The starting design is a minibinder of 73 residues, built from two helices that lie against its target, an NADPH-dependent FMN reductase-like domain-containing protein from Chloroflexota. Nothing here has been assayed: the structures and all effects on binding are a model's predictions.

The target's sequence is: MKVVGICGSPRKGNTEWMLRKLLEGAAKAGAETELILLREKNIRWCDGCLSCEAGGKRRKGVCRIQDDMQEIYPRLVEAGGLAFGTPVYFELLSGQLKNFMDRTCPIWPKLELKRVVGIAVAEEGIGKAVDNLKTYSNLCGMLWVGSVTALAKTPKQVSQDKNVEGRLERLGRKLVSASKA

The binder starts as: SEYTAEELREMIEALRGRIAALQERIERFERLAKESKDKDIARQLRELIASAKAQIKQAQARIKAVRRELREQ

On the binder's first helix, A14 and R18 meet the target loop holding L50 and E53, while A21 and L22 rest on the target's W108. Further along, R25 and R28 pair with the target's E112, and F29 and L32 cover its L113. The second helix sets Q44, L45 and L48 against the target's stretch from N138 to W144. Each step makes substitutions in the working design, the best so far, and is compared with it.

Would G17->N/Q58->D be a gain or a loss for binding? A predicted gain. Glycine 17 only grazed the target, whereas asparagine hydrogen-bonds to the backbone of the target's E53 and rests against its K60. Binder position 58 makes no lasting contact either way, so N17 is the likelier cause, though it isn't tested alone. Both substitutions enter the working design.

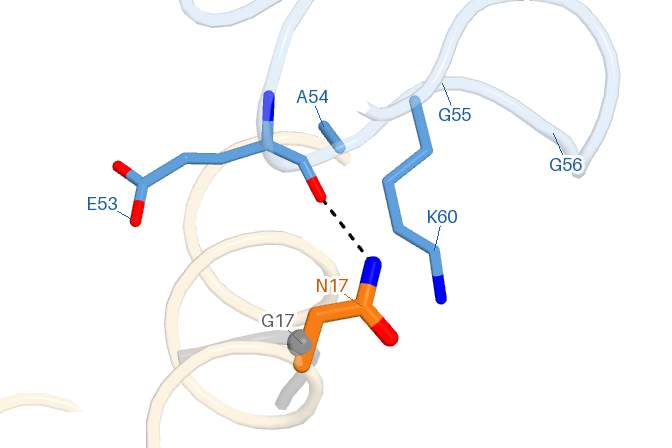
G17->N beside the target's E53 and K60, with the old side chain gray, the new one orange and target residues blue. Each close-up shows one of several predicted models, with close polar atoms joined by dashes; the text goes by what most predictions agree on, which may be fewer bonds.

Suppose F29->Y/L32->N were introduced. What would happen to binding? It would probably weaken. Tyrosine keeps phenylalanine's contacts and adds hydrogen bonds to the backbone of the target's L113 and G141, but N32 leaves L113 for the target's A181. The binder's L45 also loses the target's L143. The new bonds may not repay the cost of burying a hydroxyl.

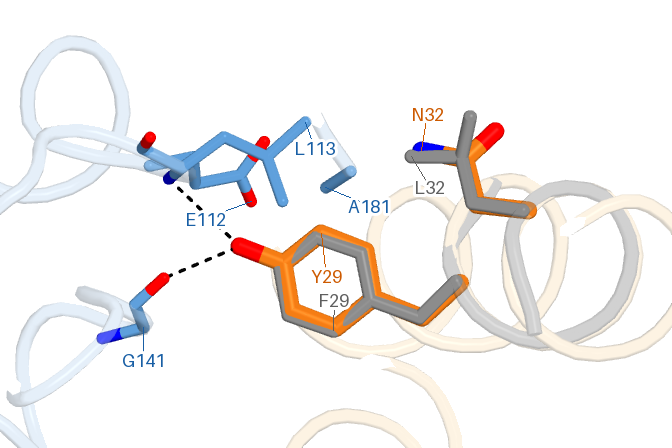
F29->Y/L32->N with the target's E112, L113, G141 and A181.

Should we worry that A14->Y/L45->Y/L48->N might wreck binding? Yes, it is predicted to worsen sharply. Y14 gives up the target's A54, and the binder's R18 loses its salt bridge to the target's E53. Y45 reaches the target's L113, while N48 trades packing on N138 for a backbone bond to M142. Crowding at 14 and lost hydrophobic cover at 48 are both plausible causes.

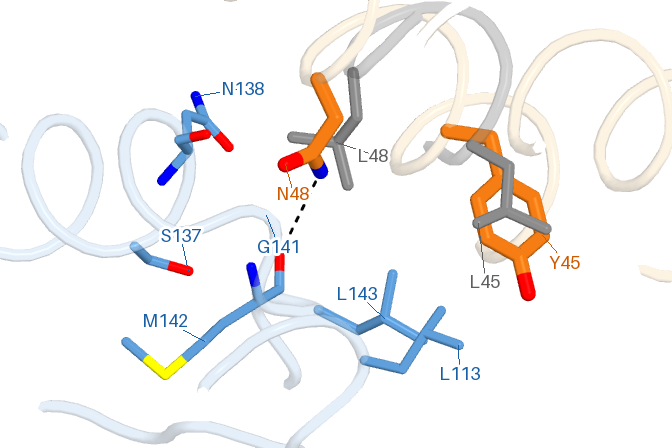
L48->N and L45->Y among the target's L113, N138, M142 and L143.

Would A14->D/I41->R tighten or loosen the grip on the target? Loosen it considerably, the model says. D14 puts a negative charge against the target's E53, which probably repels it, and the binder's N17 loses its bond to that residue's backbone. R41, like the isoleucine before it, hardly reaches the target.

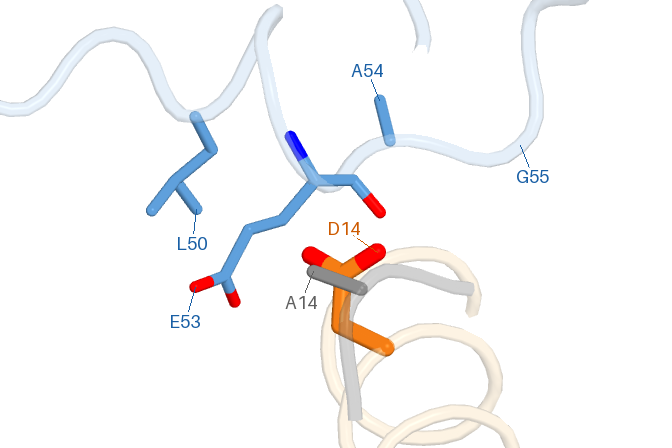
A14->D near the target's L50, E53 and A54.

Is F29->M/I41->Y a gain or a loss? Neither, by prediction. Methionine covers the target's E112, L113 and G141 as phenylalanine did, suggesting that an aromatic ring is optional here. Y41 settles onto the target's L143 and A181, but the binder's L32 and L45 lose their packing. The working design stays as it is.

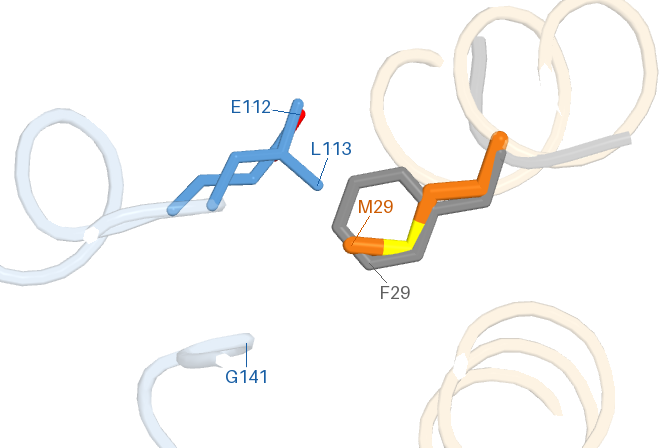
F29->M against the target's E112, L113 and G141.

What would happen to binding with I41->M/Q55->I? Probably little change. M41 gains a hold on the target's L143, while I55 only brushes the target's L139, where glutamine had packed. Both positions seem peripheral, and neither substitution is kept.

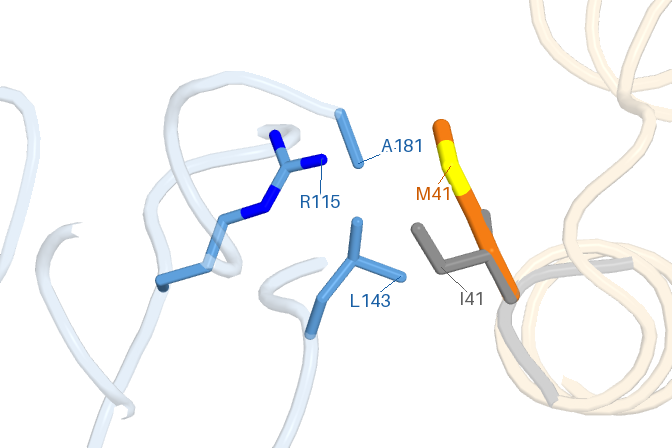
I41->M near the target's R115, L143 and A181.

Is there reason to fear L22->V/R25->Y/S51->Y? Yes, predicted binding falls steeply. Arginine 25 had paired with the target's E112 and bonded to the backbone of L139 and C140; tyrosine keeps only the packing on W108. V22 still touches that tryptophan, and Y51 swaps a hydrogen bond to the target's N138 for packing. The arginine's lost polar network is the leading suspect.

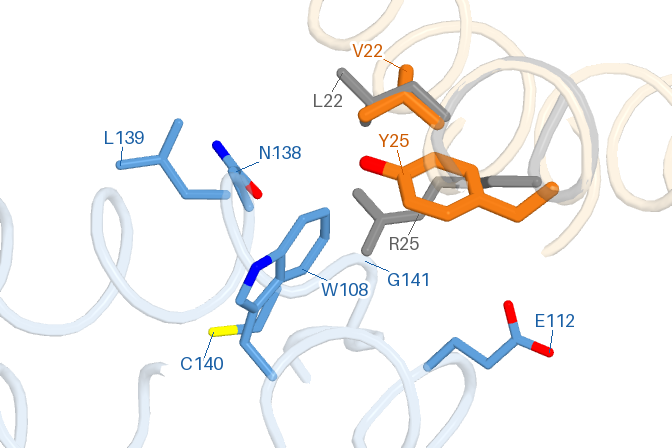
R25->Y and L22->V with the target's W108, E112, L139 and C140.

Would A14->H/L22->V/Q55->I make the grip tighter or looser? Much looser, in the prediction. H14 hydrogen-bonds to the target's E53 and reaches L50 but leaves A54, and the binder's A21 comes off the target's W108. Since I55 was tolerated earlier, suspicion falls on bulk at 14 or on valine, which is shorter than leucine and less suited to a helix.

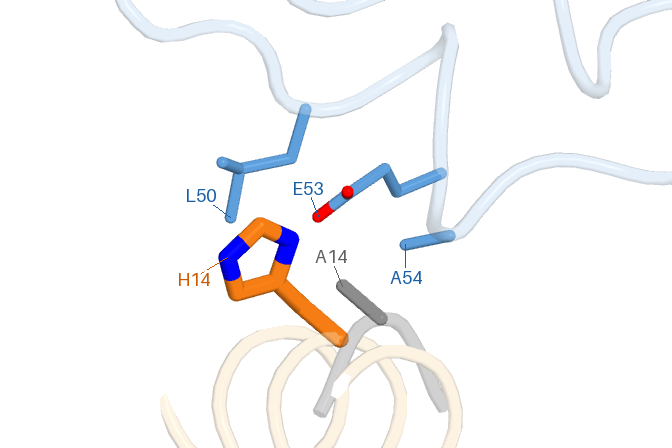
A14->H beside the target's L50, E53 and A54.

Would binding gain or lose from N17->M/Q44->K/Q55->I? It is expected to lose. Methionine still rests on the target's K60, but cannot make asparagine's hydrogen bond to the E53 backbone. K44 keeps the backbone bond to the target's W144 without the packing, and I55 only skims the target's L139. The result fits a useful polar role for N17, without isolating it.

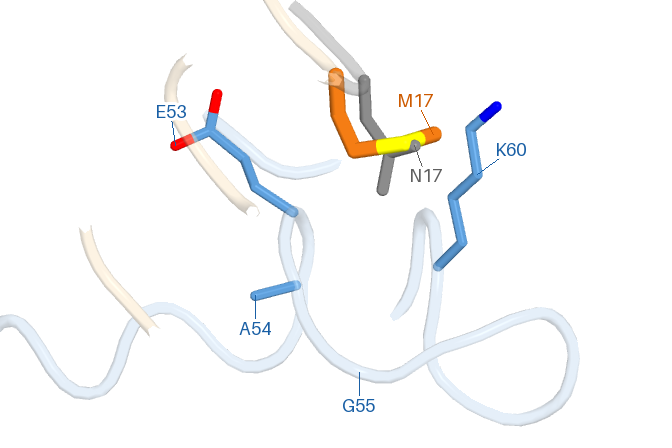
N17->M near the target's E53 and K60.

Suppose we introduce E7->R/E10->I/R28->K. How would binding respond? It would likely improve. The two glutamates made little or no contact. Now R7 bonds to the backbone of the target's G48 and C49, and both R7 and I10 pack against its L50, while K28 preserves the salt bridge to its E112. Covering that leucine and removing acids near the target's E53 could both help. All three substitutions join the working design.

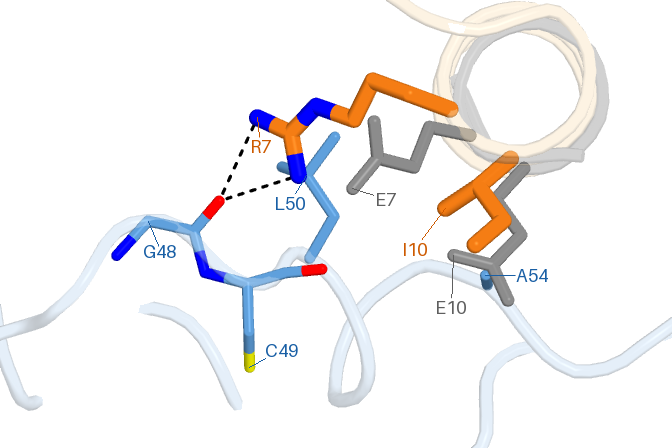
E10->I and E7->R by the target's G48, C49 and L50.

Might R25->D/F29->Q/L45->N wreck binding? Yes, the predicted loss is severe, and the model cannot place the binder with any certainty. With no dependable contacts, we can only reason from chemistry: aspartate brings an acid to where arginine paired with the target's E112, and polar amides replace the hydrophobic groups that covered its L113 and L143.

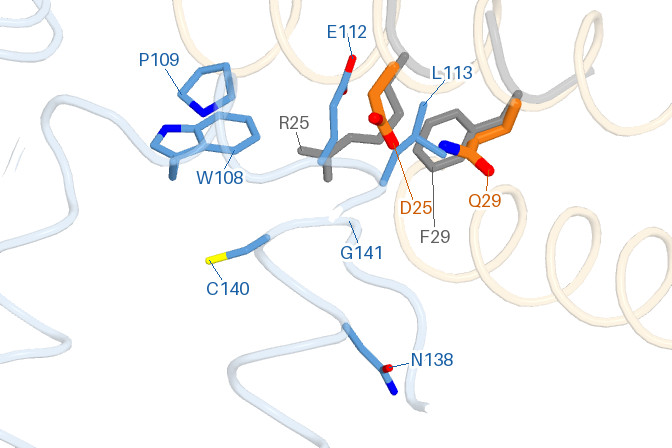
R25->D and F29->Q, laid onto the earlier design's pose, near the target's W108, E112 and L113.

Does E13->L/L32->N tighten or loosen the hold? Neither, likely, so it is set aside. L13 stays on the target's A54 but gives up glutamate's backbone bond to G56, and N32 this time remains on the target's L113. That asparagine is tolerated here points to Y29 as the likelier problem when those two came together.

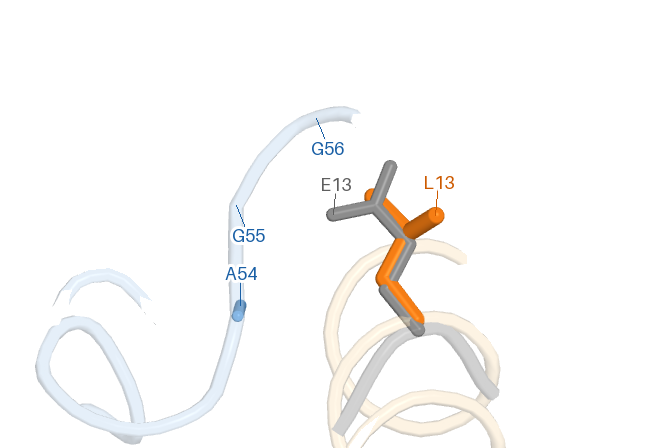
E13->L beside the target's A54, G55 and G56.

Would E13->A/I49->V/R67->Q count as a gain or a loss? Neither, the model suggests. Alanine retains only a glancing touch on the target loop around A54, and binder positions 49 and 67 have no lasting contact before or after. Glutamate's bond to the target's G56 again looks dispensable, and the working design is unchanged.

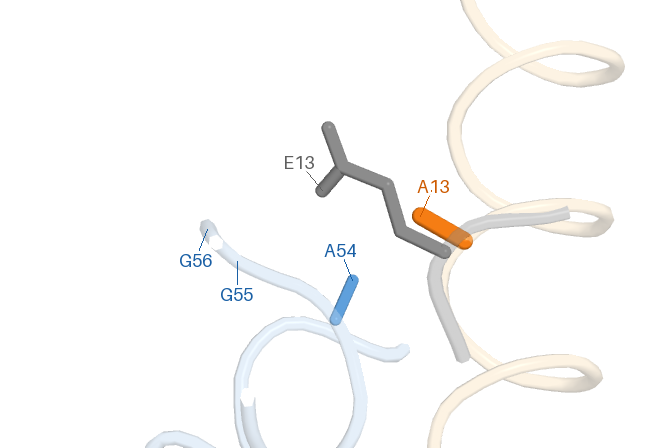
E13->A next to the target's A54, G55 and G56.

Imagine making N17->D/R18->H/Q44->M. What becomes of binding? It would probably weaken a great deal. H18 keeps the target's W108 but loses the salt bridge to E53, D17 shifts from the target's E53 to G55 and G56, and M44 cannot bond to the backbone of the target's W144. The binder's R7 and I10 also come off the target's L50, as though that end of the helix had loosened.

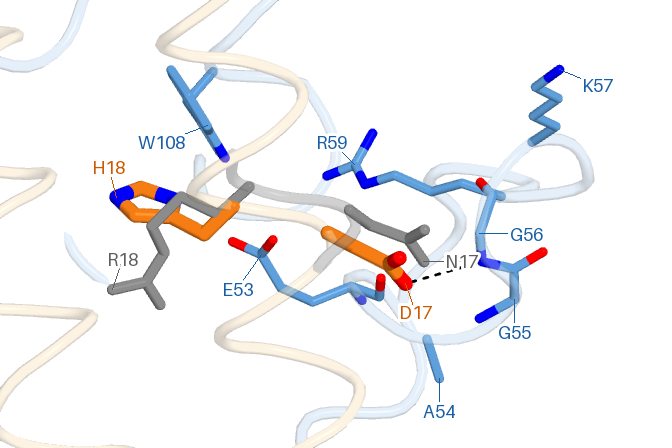
N17->D and R18->H with the target's E53, G55, G56 and W108.

Should N17->D/L48->P/Q55->W worry us? Yes, binding is predicted to worsen. D17 again abandons the target's E53 for G56. Proline, which tends to disrupt helices, keeps little of leucine's packing on the target's N138 and G141. W55 reaches the target's W108, but the set still falls short.

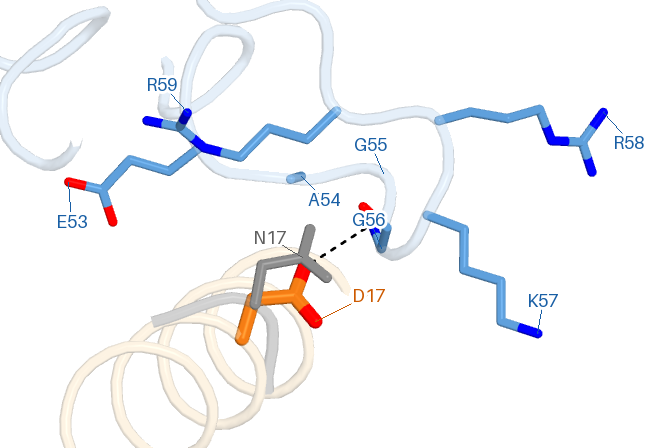
N17->D along the target loop from E53 to R59.

Would E13->A/F29->Y/D58->G tighten or loosen the grip? Loosen it, by prediction. A13 touches the target's A54 and was tolerated before. Y29 hydrogen-bonds to the target's E112 and the G141 backbone, yet appears in a weaker design once more. Binder position 58 stays out of contact, but glycine could destabilize its helix, so tyrosine can't take all the blame.

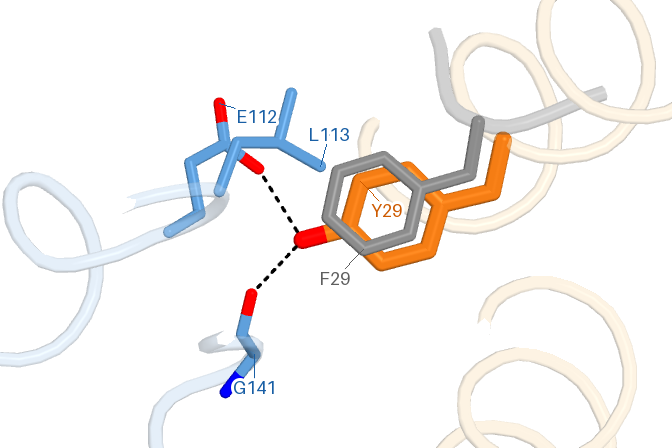
F29->Y against the target's E112, L113 and G141.

Is E13->S/R18->M/R25->Y a gain or a loss for binding? A predicted loss. S13 finds the backbone of the target's G55. M18 stays on the target's W108, and Y25 packs broadly from W108 to G141 with backbone bonds of its own. But the arginines' salt bridges to the target's E53 and E112 are gone, and extra packing apparently doesn't replace them.

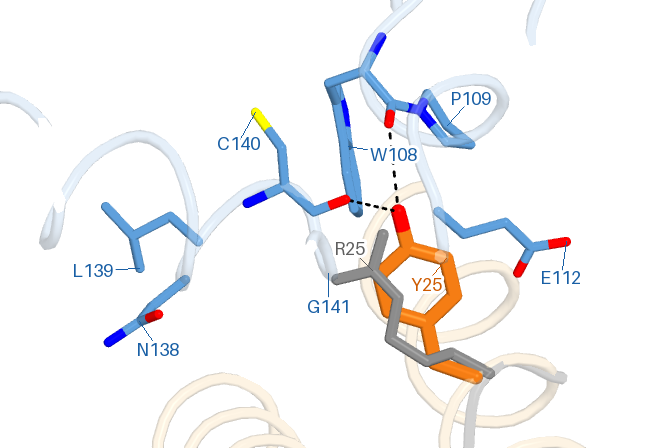
R25->Y among the target's W108, P109, E112, C140 and G141.

Suppose R7->F/A14->R were introduced. What would binding do? It would probably weaken. Phenylalanine keeps the target's L50 but cannot bond to the backbone of G48 and C49. R14 gains a salt bridge to the target's E53, a better charge match than aspartate, though it may still be too large for the spot.

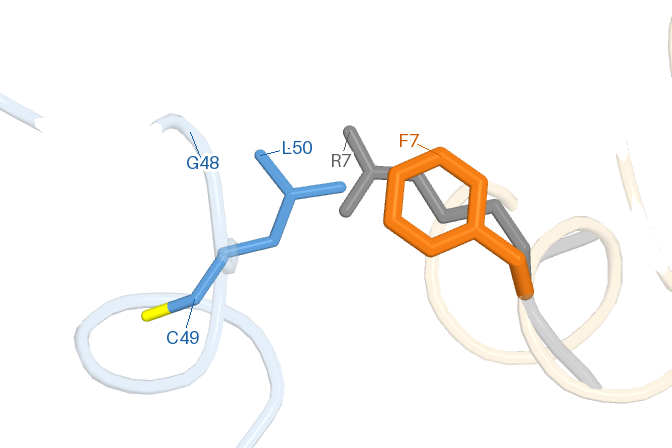
R7->F by the target's G48, C49 and L50.

The best design overall carries E7->R/E10->I/G17->N/R28->K/Q58->D. It is predicted to bind better than the start, with a confidently modelled interface.

Its sequence is: SEYTAERLRIMIEALRNRIAALQERIEKFERLAKESKDKDIARQLRELIASAKAQIKDAQARIKAVRRELREQ

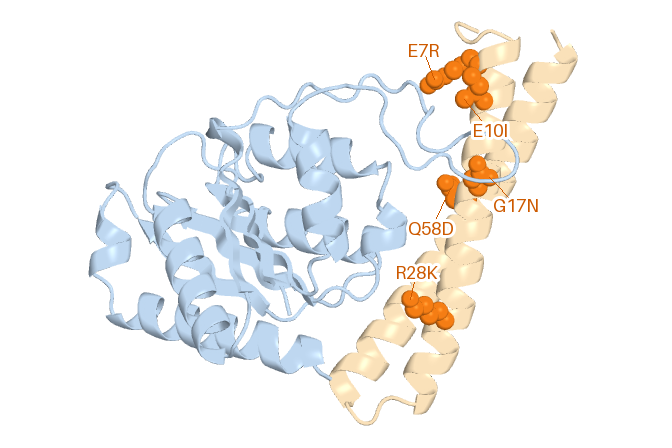
The whole final complex, with the target pale blue, the binder pale orange and side chains changed from the start as orange spheres.

So what does this target want? The predictions favor positive charges at binder positions 18, 25 and 28, facing the target's E53 and E112, with arginine at 18 and 25 and lysine sufficing at 28. They favor side chains that hydrogen-bond to the target's backbone: R7 at G48 and C49, N17 at E53, and Q44 at W144. Hydrophobic residues fill in between, with I10 and M11 on the target's L50, L22 on W108, phenylalanine or methionine at 29 on L113, L45 on L143, and L48 by G141. Binder positions 13, 32, 41 and 55 look more forgiving.

The predictions also favor keeping alanine at binder position 14, since every larger replacement came in a weaker design. They count against acids at 14, 17 and 25, valine at 22, tyrosine at 25 or 29, and asparagine or proline at 48. Every substitution was tried alongside others, so these preferences are inferred from combinations.